# Changing a minibinder against a Clostridium Hpt domain protein

The target was an Hpt domain-containing protein from an unclassified Clostridium. Hpt domains typically relay phosphoryl groups in bacterial signalling.

Target sequence: MEKDRYDRLTAAGIQVEEALGRFMNNEMLFNRFLEKFADDANYSLLKTAMAEGDAKGAFEAAHTLKGVAGNLSLERLYRAVEKQTEFLRDGRMDQASAVMPEVDAAYAEVTAALKK

Starting binder, 94 residues: SRPVTGDDFRAAAERLLARRPDIPEARREALRRRYAELGAAWGRAGIDLSPEELRGFRDFLDRFLEDADRRGTPERARRFLTNMARLLAPPRRQ

Modelled complex:
Amino acid sequence: MEKDRYDRLTAAGIQVEEALGRFMNNEMLFNRFLEKFADDANYSLLKTAMAEGDAKGAFEAAHTLKGVAGNLSLERLYRAVEKQTEFLRDGRMDQASAVMPEVDAAYAEVTAALKK
Amino acid sequence: SRPVTGDDFRAAAERLLARRPDIPEARREALRRRYAELGAAWGRAGIDLSPEELRGFRDFLDRFLEDADRRGTPERARRFLTNMARLLAPPRRQ
């Protein structure tokens, strides 16, 4: 992996070496998943479900996004969505909504780093 | 390029078992069943890889699944591979 790319991903809160370890140091496969993550529909589904007050749809999208963030070591996004998922599981829509700006910021940081 | 199929996972299981004659028969059958379930999920996902990507994926599978067996973490490995299939699959209406 190029040093500039490594530095951008690390600055975006991605624990690159930890993630590569889970992918058995297969950089091609890791990069394929990162590229696909940027196009993933689950973030958009989460935003829509939260805006509509659809707690079940929001939980399903958030839970999936959390799993993907964990596999790719997107640490800031993982932590934000983890909190949001627990609020949604408990039926606490107001608290889940309060976390949405943190989720948005973490997602934007990752996707911006991938565009370079 | 061609889609990843259940055959890719079955081949990975057989390669592991060939390298590990020490694995007891009960555990060998459990490994085959686990890989068949994952292979079915990936076959449904329709994930196309180039020949170079397929070679890398086979190498990844061999090492990932052997590591999961050695660590005794088959459920974590299943979740990881299931999430990968979901991410790489074409979007579906939900």
């Amino acid at each position: 992996m190029e040093k500039d790319r490594y530095d951008r991903l690390t600055a975006a809160g991605i624990q690159v070496e930890e993630a590569l370890g889970r992918f058995m140091n297969n950089e091609m496969l890791f990069n394929r998943f990162l590229e696909k993550f940027a196009d993933d529909a689950n973030y958009s589904l989460l935003k829509t479900a939260m805006a509509e007050g659809d707690a079940k749809g929001a939980f399903e999208a958030a839970h999936t996004l959390k799993g993907v963030a964990g596999n790719l070591s997107l640490e800031r996004l993982y932590r934000a969505v983890e909190k949001q998922t627990e609020f949604l599981r408990d039926g606490r829509m107001d608290q889940a909504s309060a976390v949405m700006p943190e989720v948005d910021a973490a997602y934007a940081e990752v996707t911006a780093a991938l565009k370079k | 390029s061609r889609p990843v199929t259940g055959d890719d996972f079955r081949a990975a299981a057989e390669r592991l078992l060939a390298r590990r004659p020490d694995i007891p028969e009960a555990r060998r059958e459990a490994l085959r069943r686990r890989y068949a379930e994952l292979g079915a999920a990936w076959g449904r996902a329709g994930i196309d890889l180039s020949p170079e990507e397929l070679r890398g994926f086979r190498d990844f599978l061999d090492r990932f699944l052997e590591d999961a067996d050695r660590r005794g973490t088959p459920e974590r490995a299943r979740r990881f591979l299931t999430n990968m299939a979901r991410l790489l699959a074409p979007p579906r209406r939900q």

The target's site was mostly helical, with hydrophobic Phe23, Met24, Met28, Leu29, Phe33 and Val68 alongside charged or polar Arg22, Asn26, Arg32, Lys36 and Asn71. The binder met it with helices 3 and 4 and a loop.

Nothing was measured experimentally; all structures and binding effects are computational predictions. Each round changed the baseline, the best design so far, beginning with the starting binder.

## Round 1: M84V/L88D

M84V/L88D seemed to diminish predicted affinity. In binder helix 4, Met84 had touched the target's Phe23 and Phe33, while the shorter valine reached only Phe33. Binder Asp88 formed a salt bridge with target Lys36 but gave up leucine's contact with Phe33. The ion pair probably could not repay the lost hydrophobic packing.

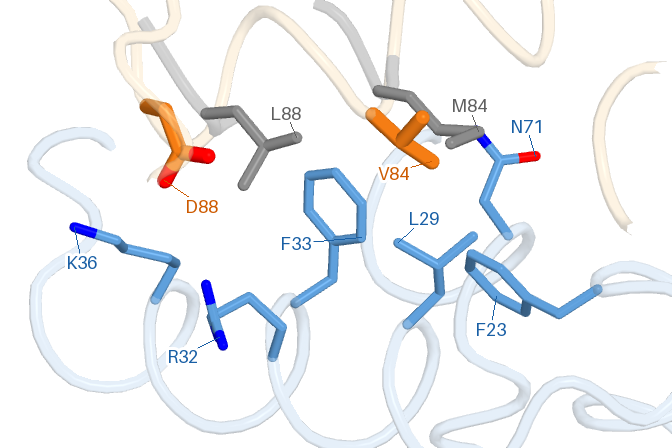
M84V/L88D near target Phe23, Phe33 and Lys36, with old side chains gray, new ones orange and target residues blue. These views use one predicted model apiece and draw its polar contacts as dashes; the text follows the consensus of the predictions, so the two can differ.

## Round 2: I23L/I47P/L87Q/L88F

Against the target, the I23L/I47P/L87Q/L88F variant was predicted to outperform the baseline. Binder Gln87 lost leucine's contact with target Lys36, stayed against Phe33 and Val68, and added a hydrogen bond to the Phe33 backbone. Binder Phe88 set a broader hydrophobic face against target Phe33 and Lys36. In the binder's loops, Pro47 newly reached target Phe33, while position 23 still made no lasting contact.

Any of these changes may have contributed, and the variant became the baseline.

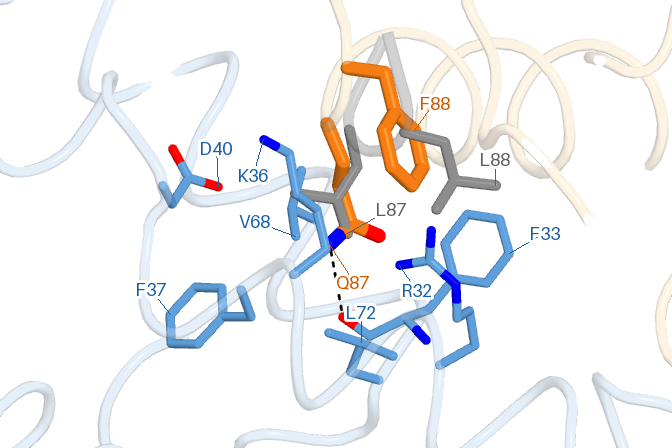
L87Q/L88F beside target Phe33, Lys36 and Val68.

## Round 3: F57H/F64H/R86F/R92F

One would expect F57H/F64H/R86F/R92F to bind far more weakly than the baseline. No reliable complex emerged. In binder helix 3, Phe57 and Phe64 had covered the target's Leu29 and Met24, which polar histidines may suit poorly. Binder Arg86 had also rested on target Thr64, while Arg92 was peripheral.

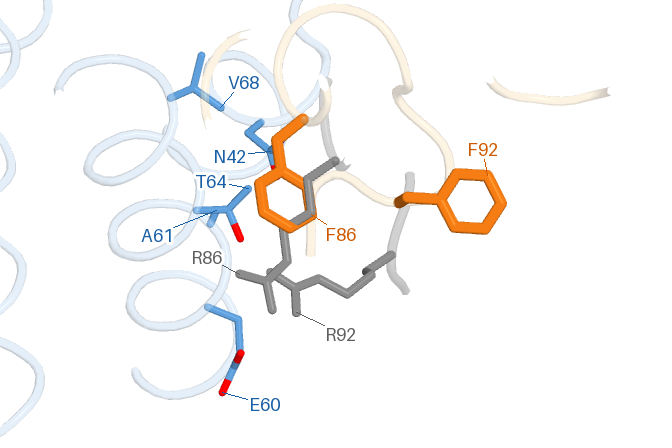
R92F/R86F overlaid on the baseline's pose, near target Asn42, Glu60 and Thr64.

## Round 4: L49V/D67T/N83L/R92L

L49V/D67T/N83L/R92L appeared to impair modelled binding severely, leaving the binder's placement uncertain. Binder Asn83 had lain against target Gly67, and the other replaced residues only grazed the target. These modest contacts did not explain the loss.

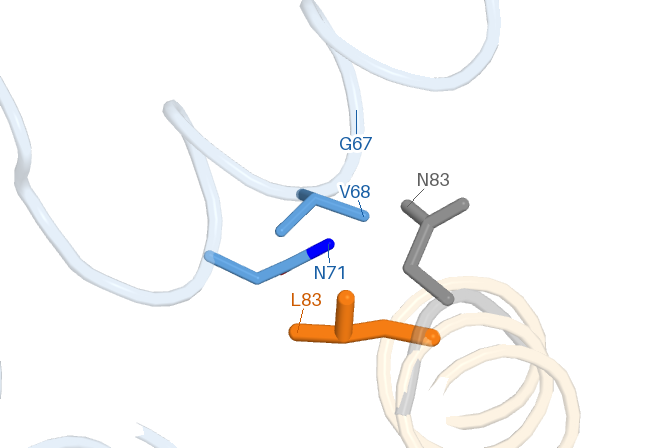
N83L beside target Gly67, Val68 and Asn71.

## Round 5: E52D/F60Y/N83I/R86Q

E52D/F60Y/N83I/R86Q seemed to reduce predicted affinity sharply. There was no dependable structure to inspect. Binder Phe60 had nestled among the target's Phe23, Met24 and Leu29, where a tyrosine hydroxyl could be costly to bury. Binder Glu52, Asn83 and Arg86 had touched target Met28, Gly67 and Thr64, so the cause remained open.

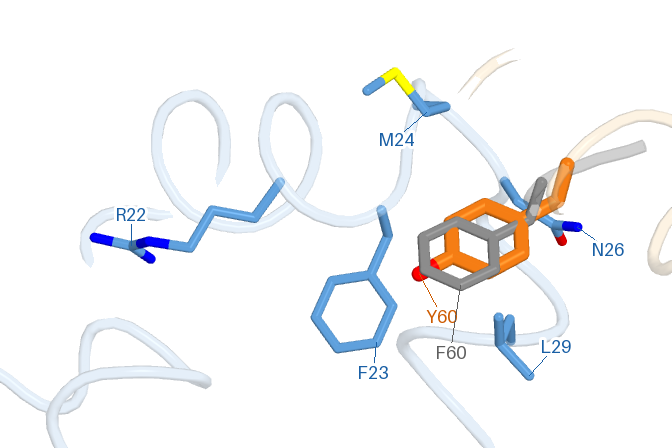
F60Y among target Phe23, Met24 and Leu29.

## Round 6: E53Q/R63Y

The E53Q/R63Y variant performed far worse than the baseline in the predictions, finding no convincing orientation. Binder Glu53 had formed a salt bridge with target Arg32, which neutral glutamine cannot do. Binder Arg63 had hydrogen-bonded to the backbone of target Met24, a bond that rigid tyrosine might struggle to reproduce.

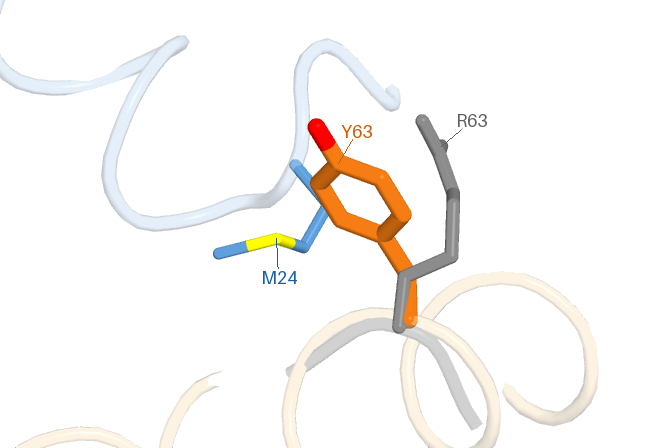
R63Y superimposed on the baseline's pose, beside target Met24.

## Round 7: G56H/N83L/R86N/R92Y

One would expect G56H/N83L/R86N/R92Y to bind about as tightly as the baseline. Binder His56 kept glycine's backbone hydrogen bond to target Asn26, added another bond to it and touched Met28. Binder Leu83 extended from target Gly67 to Asn71, Asn86 traded target Thr64 for a hydrogen bond with Asn42, and Tyr92 made no persistent contact.

The added contacts brought no clear gain, so the baseline stayed. Their tolerance suggested that N83L alone did not explain round 4.

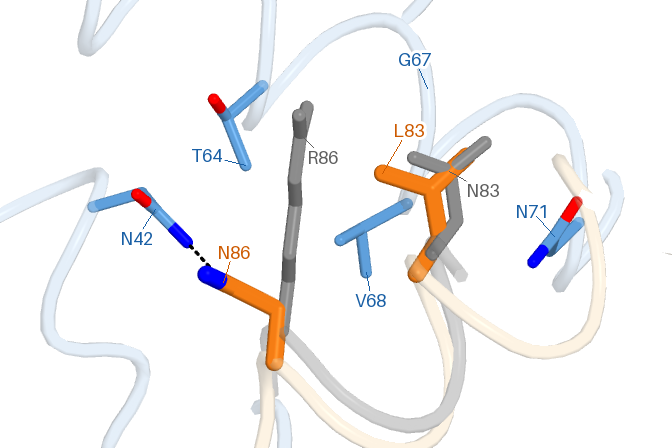
N83L/R86N near target Asn42, Thr64, Gly67 and Asn71.

## Round 8: E52D/F57Y/F80Y/P91K

E52D/F57Y/F80Y/P91K appeared to weaken predicted binding greatly, and the complex was unresolved. Binder Phe80 had sat against target Arg22, Phe23 and Asn71, and Phe57 against Leu29. Hydroxyls on these rings may have lacked room or partners. Binder Glu52 and Pro91 had also touched the target, at Met28 and Ala41.

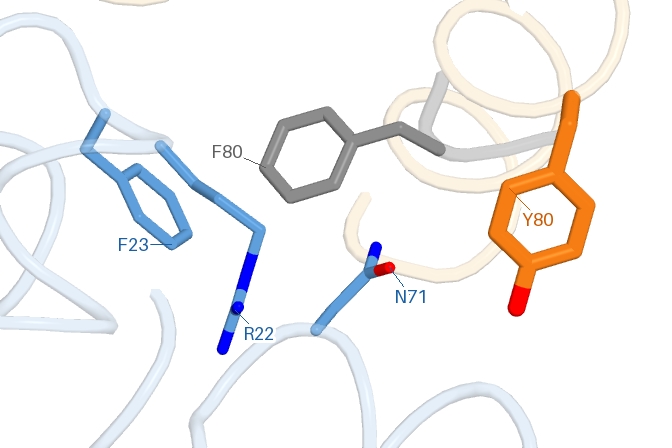
F80Y placed on the baseline's pose, with target Arg22, Phe23 and Asn71.

## Round 9: R63I/F88M

R63I/F88M seemed to lower computed affinity drastically, with no trustworthy binding arrangement. Isoleucine at binder position 63 could not supply arginine's hydrogen bond to target Met24. Methionine at 88 replaced the ring facing target Phe33 and Lys36 with a flexible chain. Either might have mattered.

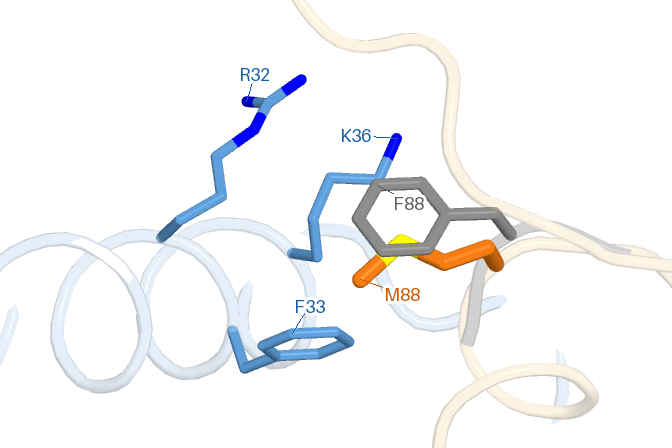
F88M near target Arg32, Phe33 and Lys36.

## Round 10: E52V/F57G/Q87D/F88W

Against the target, E52V/F57G/Q87D/F88W was predicted to fall far below the baseline. Its placement was unreliable. Glycine removed the binder side chain covering target Leu29 and could destabilize helix 3. Binder Asp87 brought charge toward target Phe33 and Val68, Trp88 added bulk beside it, and Val52 replaced a glutamate touching target Met28.

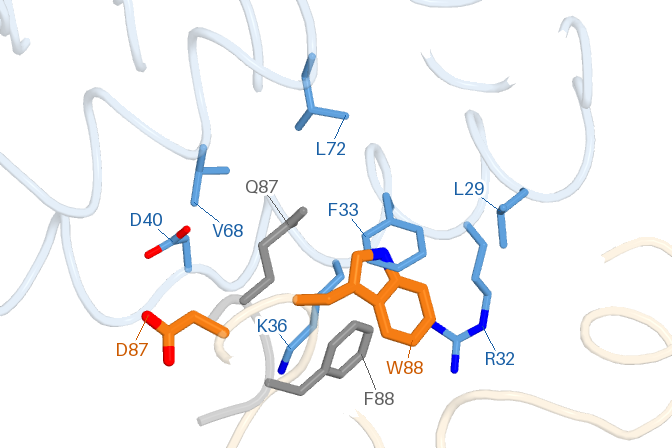
Q87D/F88W overlaid on the baseline's pose, near target Phe33, Lys36 and Val68.

## Round 11: D48E/M84Y

One would expect much weaker binding from D48E/M84Y than from the baseline. Yet binder Glu48 kept the backbone hydrogen bond to target Arg32, and Tyr84 retained methionine's contacts with target Phe23 and Phe33 while bonding to the Asn71 backbone. Elsewhere, binder Glu52 and Arg86 lost target Met28 and Thr64. The bulkier tyrosine may have shifted the fit, though it was not tested alone.

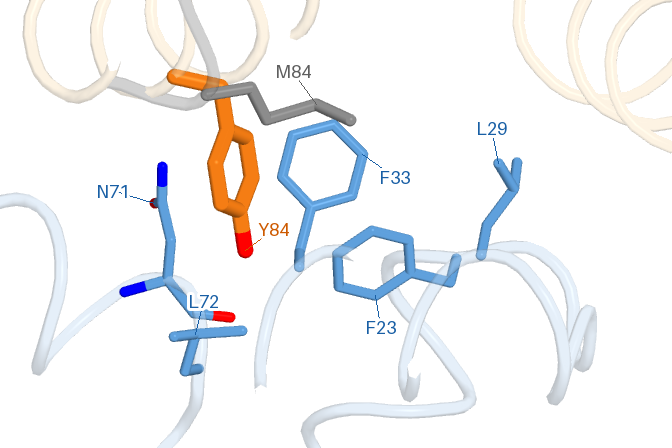
M84Y among target Phe23, Phe33 and Asn71.

## Round 12: E53D/R92E

E53D/R92E appeared to impair predicted binding heavily. Binder Asp53 preserved the salt bridge to target Arg32 and the contact with Met28, while Glu92 made no stable contact. Despite some new packing elsewhere, the backbone hydrogen bonds from binder Asp48 to target Arg32 and binder Phe80 to target Asn71 disappeared.

The shorter acid may have pulled the interface out of register, but the charge reversal at 92 could also have contributed.

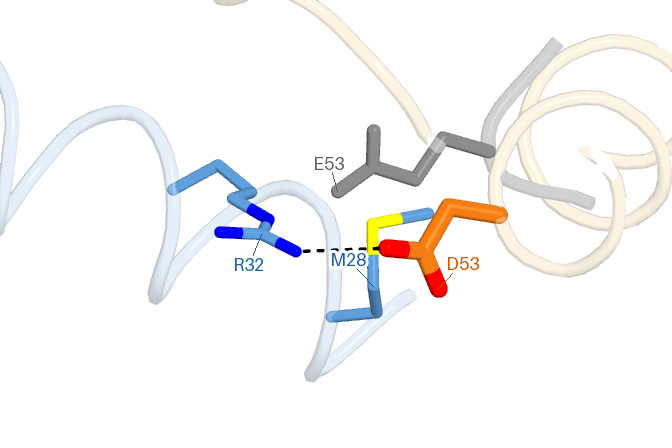
E53D beside target Met28 and Arg32.

## Round 13: F60Y/F64I/N83D/F88Y

F60Y/F64I/N83D/F88Y seemed to cut modelled affinity substantially. Binder Tyr60 and Ile64 kept their predecessors' partners around target Met24, but Asp83 left target Gly67. Binder Tyr88 gained a hydrogen bond to the backbone of target Phe33, while Gln87 lost its own, and binder Phe80 lost its bond to target Asn71. Similar packing partners evidently did not guarantee an equivalent fit.

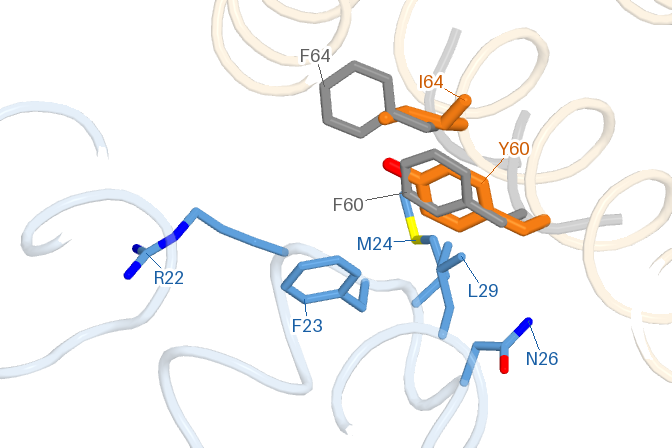
F60Y/F64I near target Phe23, Met24 and Leu29.

## Round 14: E53W/F88W

The E53W/F88W variant was computed to perform far worse than the baseline and had no well-defined complex. Tryptophan at binder position 53 removed the charge that paired with target Arg32. At 88, it may have crowded target Phe33 and Lys36.

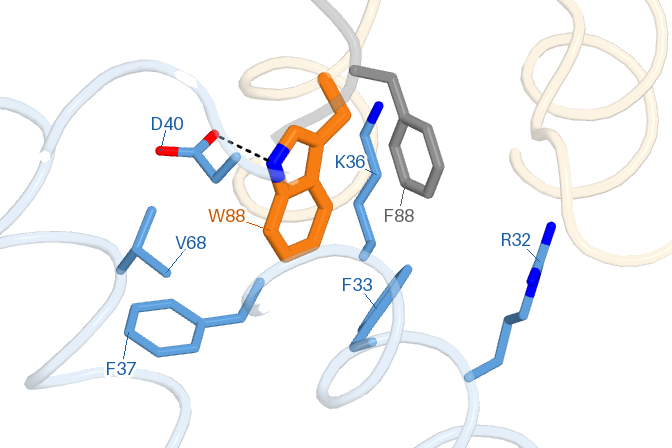
F88W beside target Arg32, Phe33 and Lys36.

## Round 15: L49F/P91N

One would expect L49F/P91N to bind more tightly than the baseline. In the binder's loop, Leu49 had only brushed target Arg32, whereas Phe49 packed against it. Binder Asn91 gave up proline's contact with target Ala41 and merely grazed Leu45.

An aromatic ring can pair favorably with arginine, making Phe49 the likelier contributor, although neither change was isolated. This variant became the baseline.

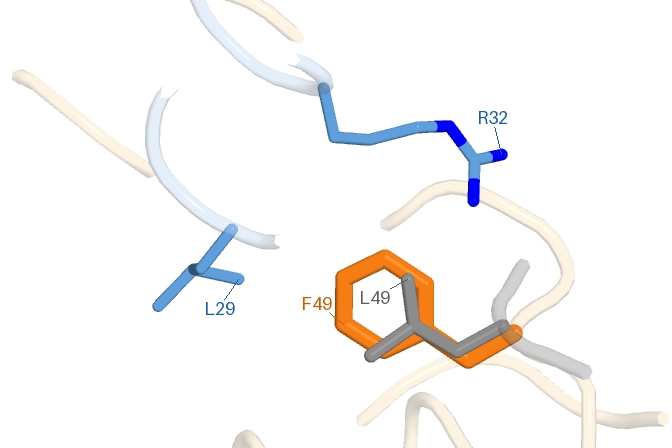
L49F beside target Leu29 and Arg32.

## Round 16: D48G/F80I/T82V/Q87F

D48G/F80I/T82V/Q87F appeared to damage predicted binding severely, and no credible arrangement emerged. Binder Ile80 removed the ring beside target Phe23, and Phe87 could not make glutamine's side-chain hydrogen bond to target Phe33. These seemed likelier causes than replacing binder Asp48 and Thr82, which had little or no target contact in this baseline.

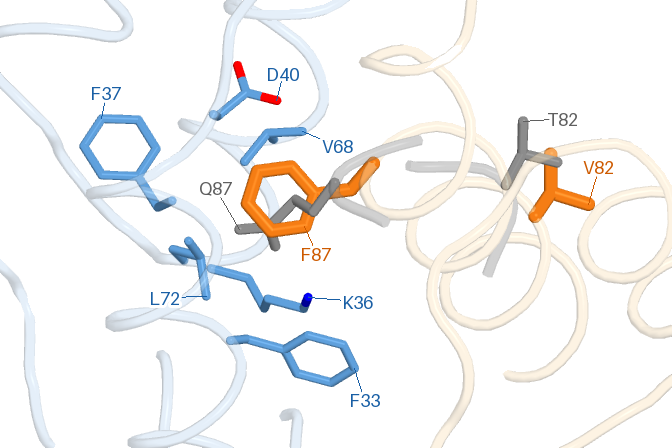
Q87F/T82V, with target Phe33, Lys36 and Val68.

## Round 17: F57Y/F80L/N83Q/Q87F

F57Y/F80L/N83Q/Q87F seemed to diminish predicted affinity greatly, leaving the binder without a settled position. It again lost the ring at 80 and the amide at 87. Binder Tyr57 also added polarity near target Leu29, and Gln83 added length near target Gly67. Their effects could not be separated.

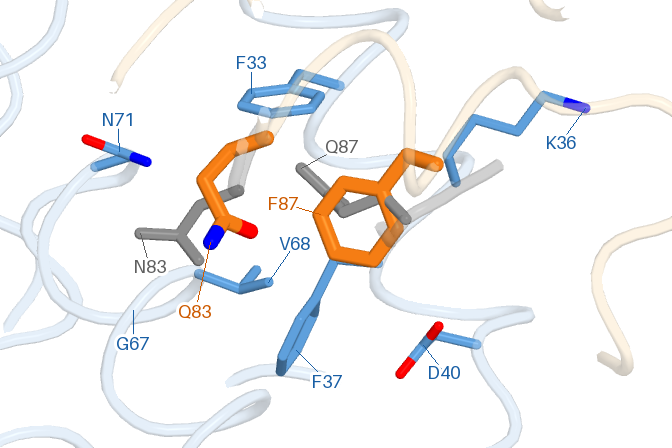
Q87F/N83Q near target Phe33, Gly67, Val68 and Asn71.

## Round 18: E53I/R63A/F80Y/M84R

Against the target, E53I/R63A/F80Y/M84R fared far worse than the baseline in the calculations. The complex was too uncertain to interpret. Binder Ile53 and Ala63 lacked the groups that had bonded to target Arg32 and Met24. Binder Tyr80 and Arg84 brought a hydroxyl and a charge toward target Phe23, probably a poor match for its nonpolar ring.

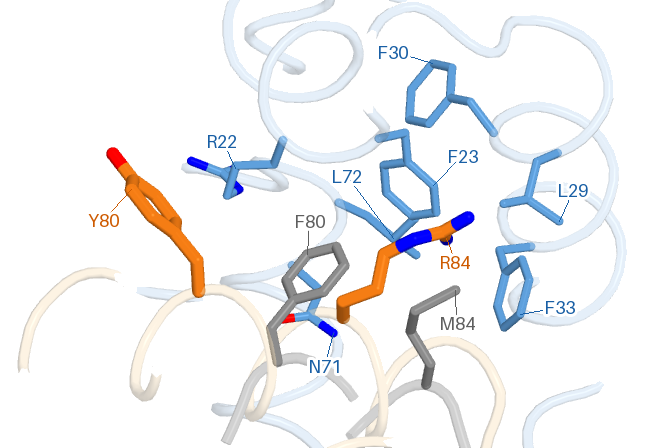
F80Y/M84R superimposed on the baseline's pose, near target Phe23, Phe33 and Asn71.

## Round 19: D48N/F57I/M84Y/R86T

One would expect D48N/F57I/M84Y/R86T to bind far less tightly than the baseline. No secure placement was found. Binder Ile57 and Thr86 offered less reach toward target Leu29 and Thr64, while Tyr84 may have crowded target Phe23 and Phe33. Binder Asp48 had only skimmed target Arg32.

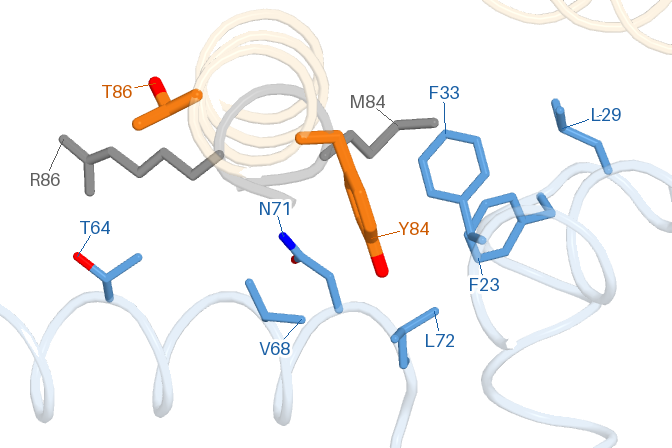
M84Y/R86T near target Phe23, Phe33 and Thr64.

## The resulting design

The best design came from round 15 and carried I23L/I47P/L49F/L87Q/L88F/P91N. It was predicted to bind far better than the starting binder, with a confidently modelled interface.

Final sequence: SRPVTGDDFRAAAERLLARRPDLPEARREALRRRYAELGAAWGRAGPDFSPEELRGFRDFLDRFLEDADRRGTPERARRFLTNMARQFAPNRRQ

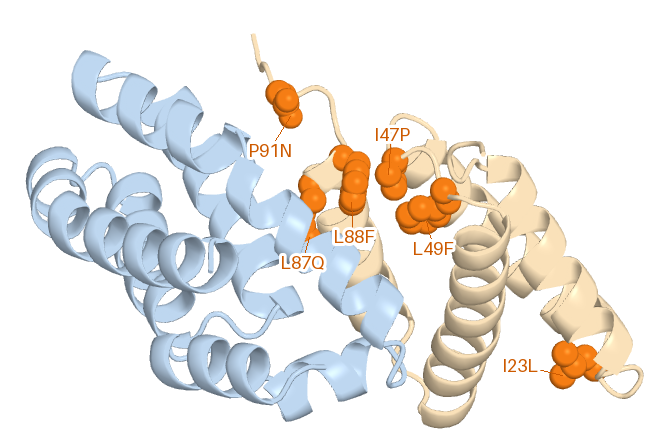
The final complex, with the target pale blue, the binder pale orange and side chains that differ from the start as orange spheres.

## What this target wants from a binder

The predictions favored a hydrophobic core, with binder Phe57, Phe60 and Phe64 covering target Phe23, Met24 and Leu29. From helix 4, binder Phe80 met target Phe23, flexible Met84 spanned Phe23 and Phe33, and Phe88 lay against Phe33 and Lys36.

Around that core, they favored well-placed polar groups: binder Glu53 pairing with target Arg32, and Arg63 and Gln87 bonding to the backbones of target Met24 and Phe33. Binder Pro47 and Phe49 also packed against target Arg32 in the final model. Binder positions 56, 83, 86 and 92 tolerated one joint substitution without predicted gain.

The predictions argued against making the core phenylalanines smaller, larger or more polar, replacing Met84 with valine, tyrosine or arginine, and altering Glu53 or Arg63. Because changes always came in groups, these preferences remain inferences about individual positions.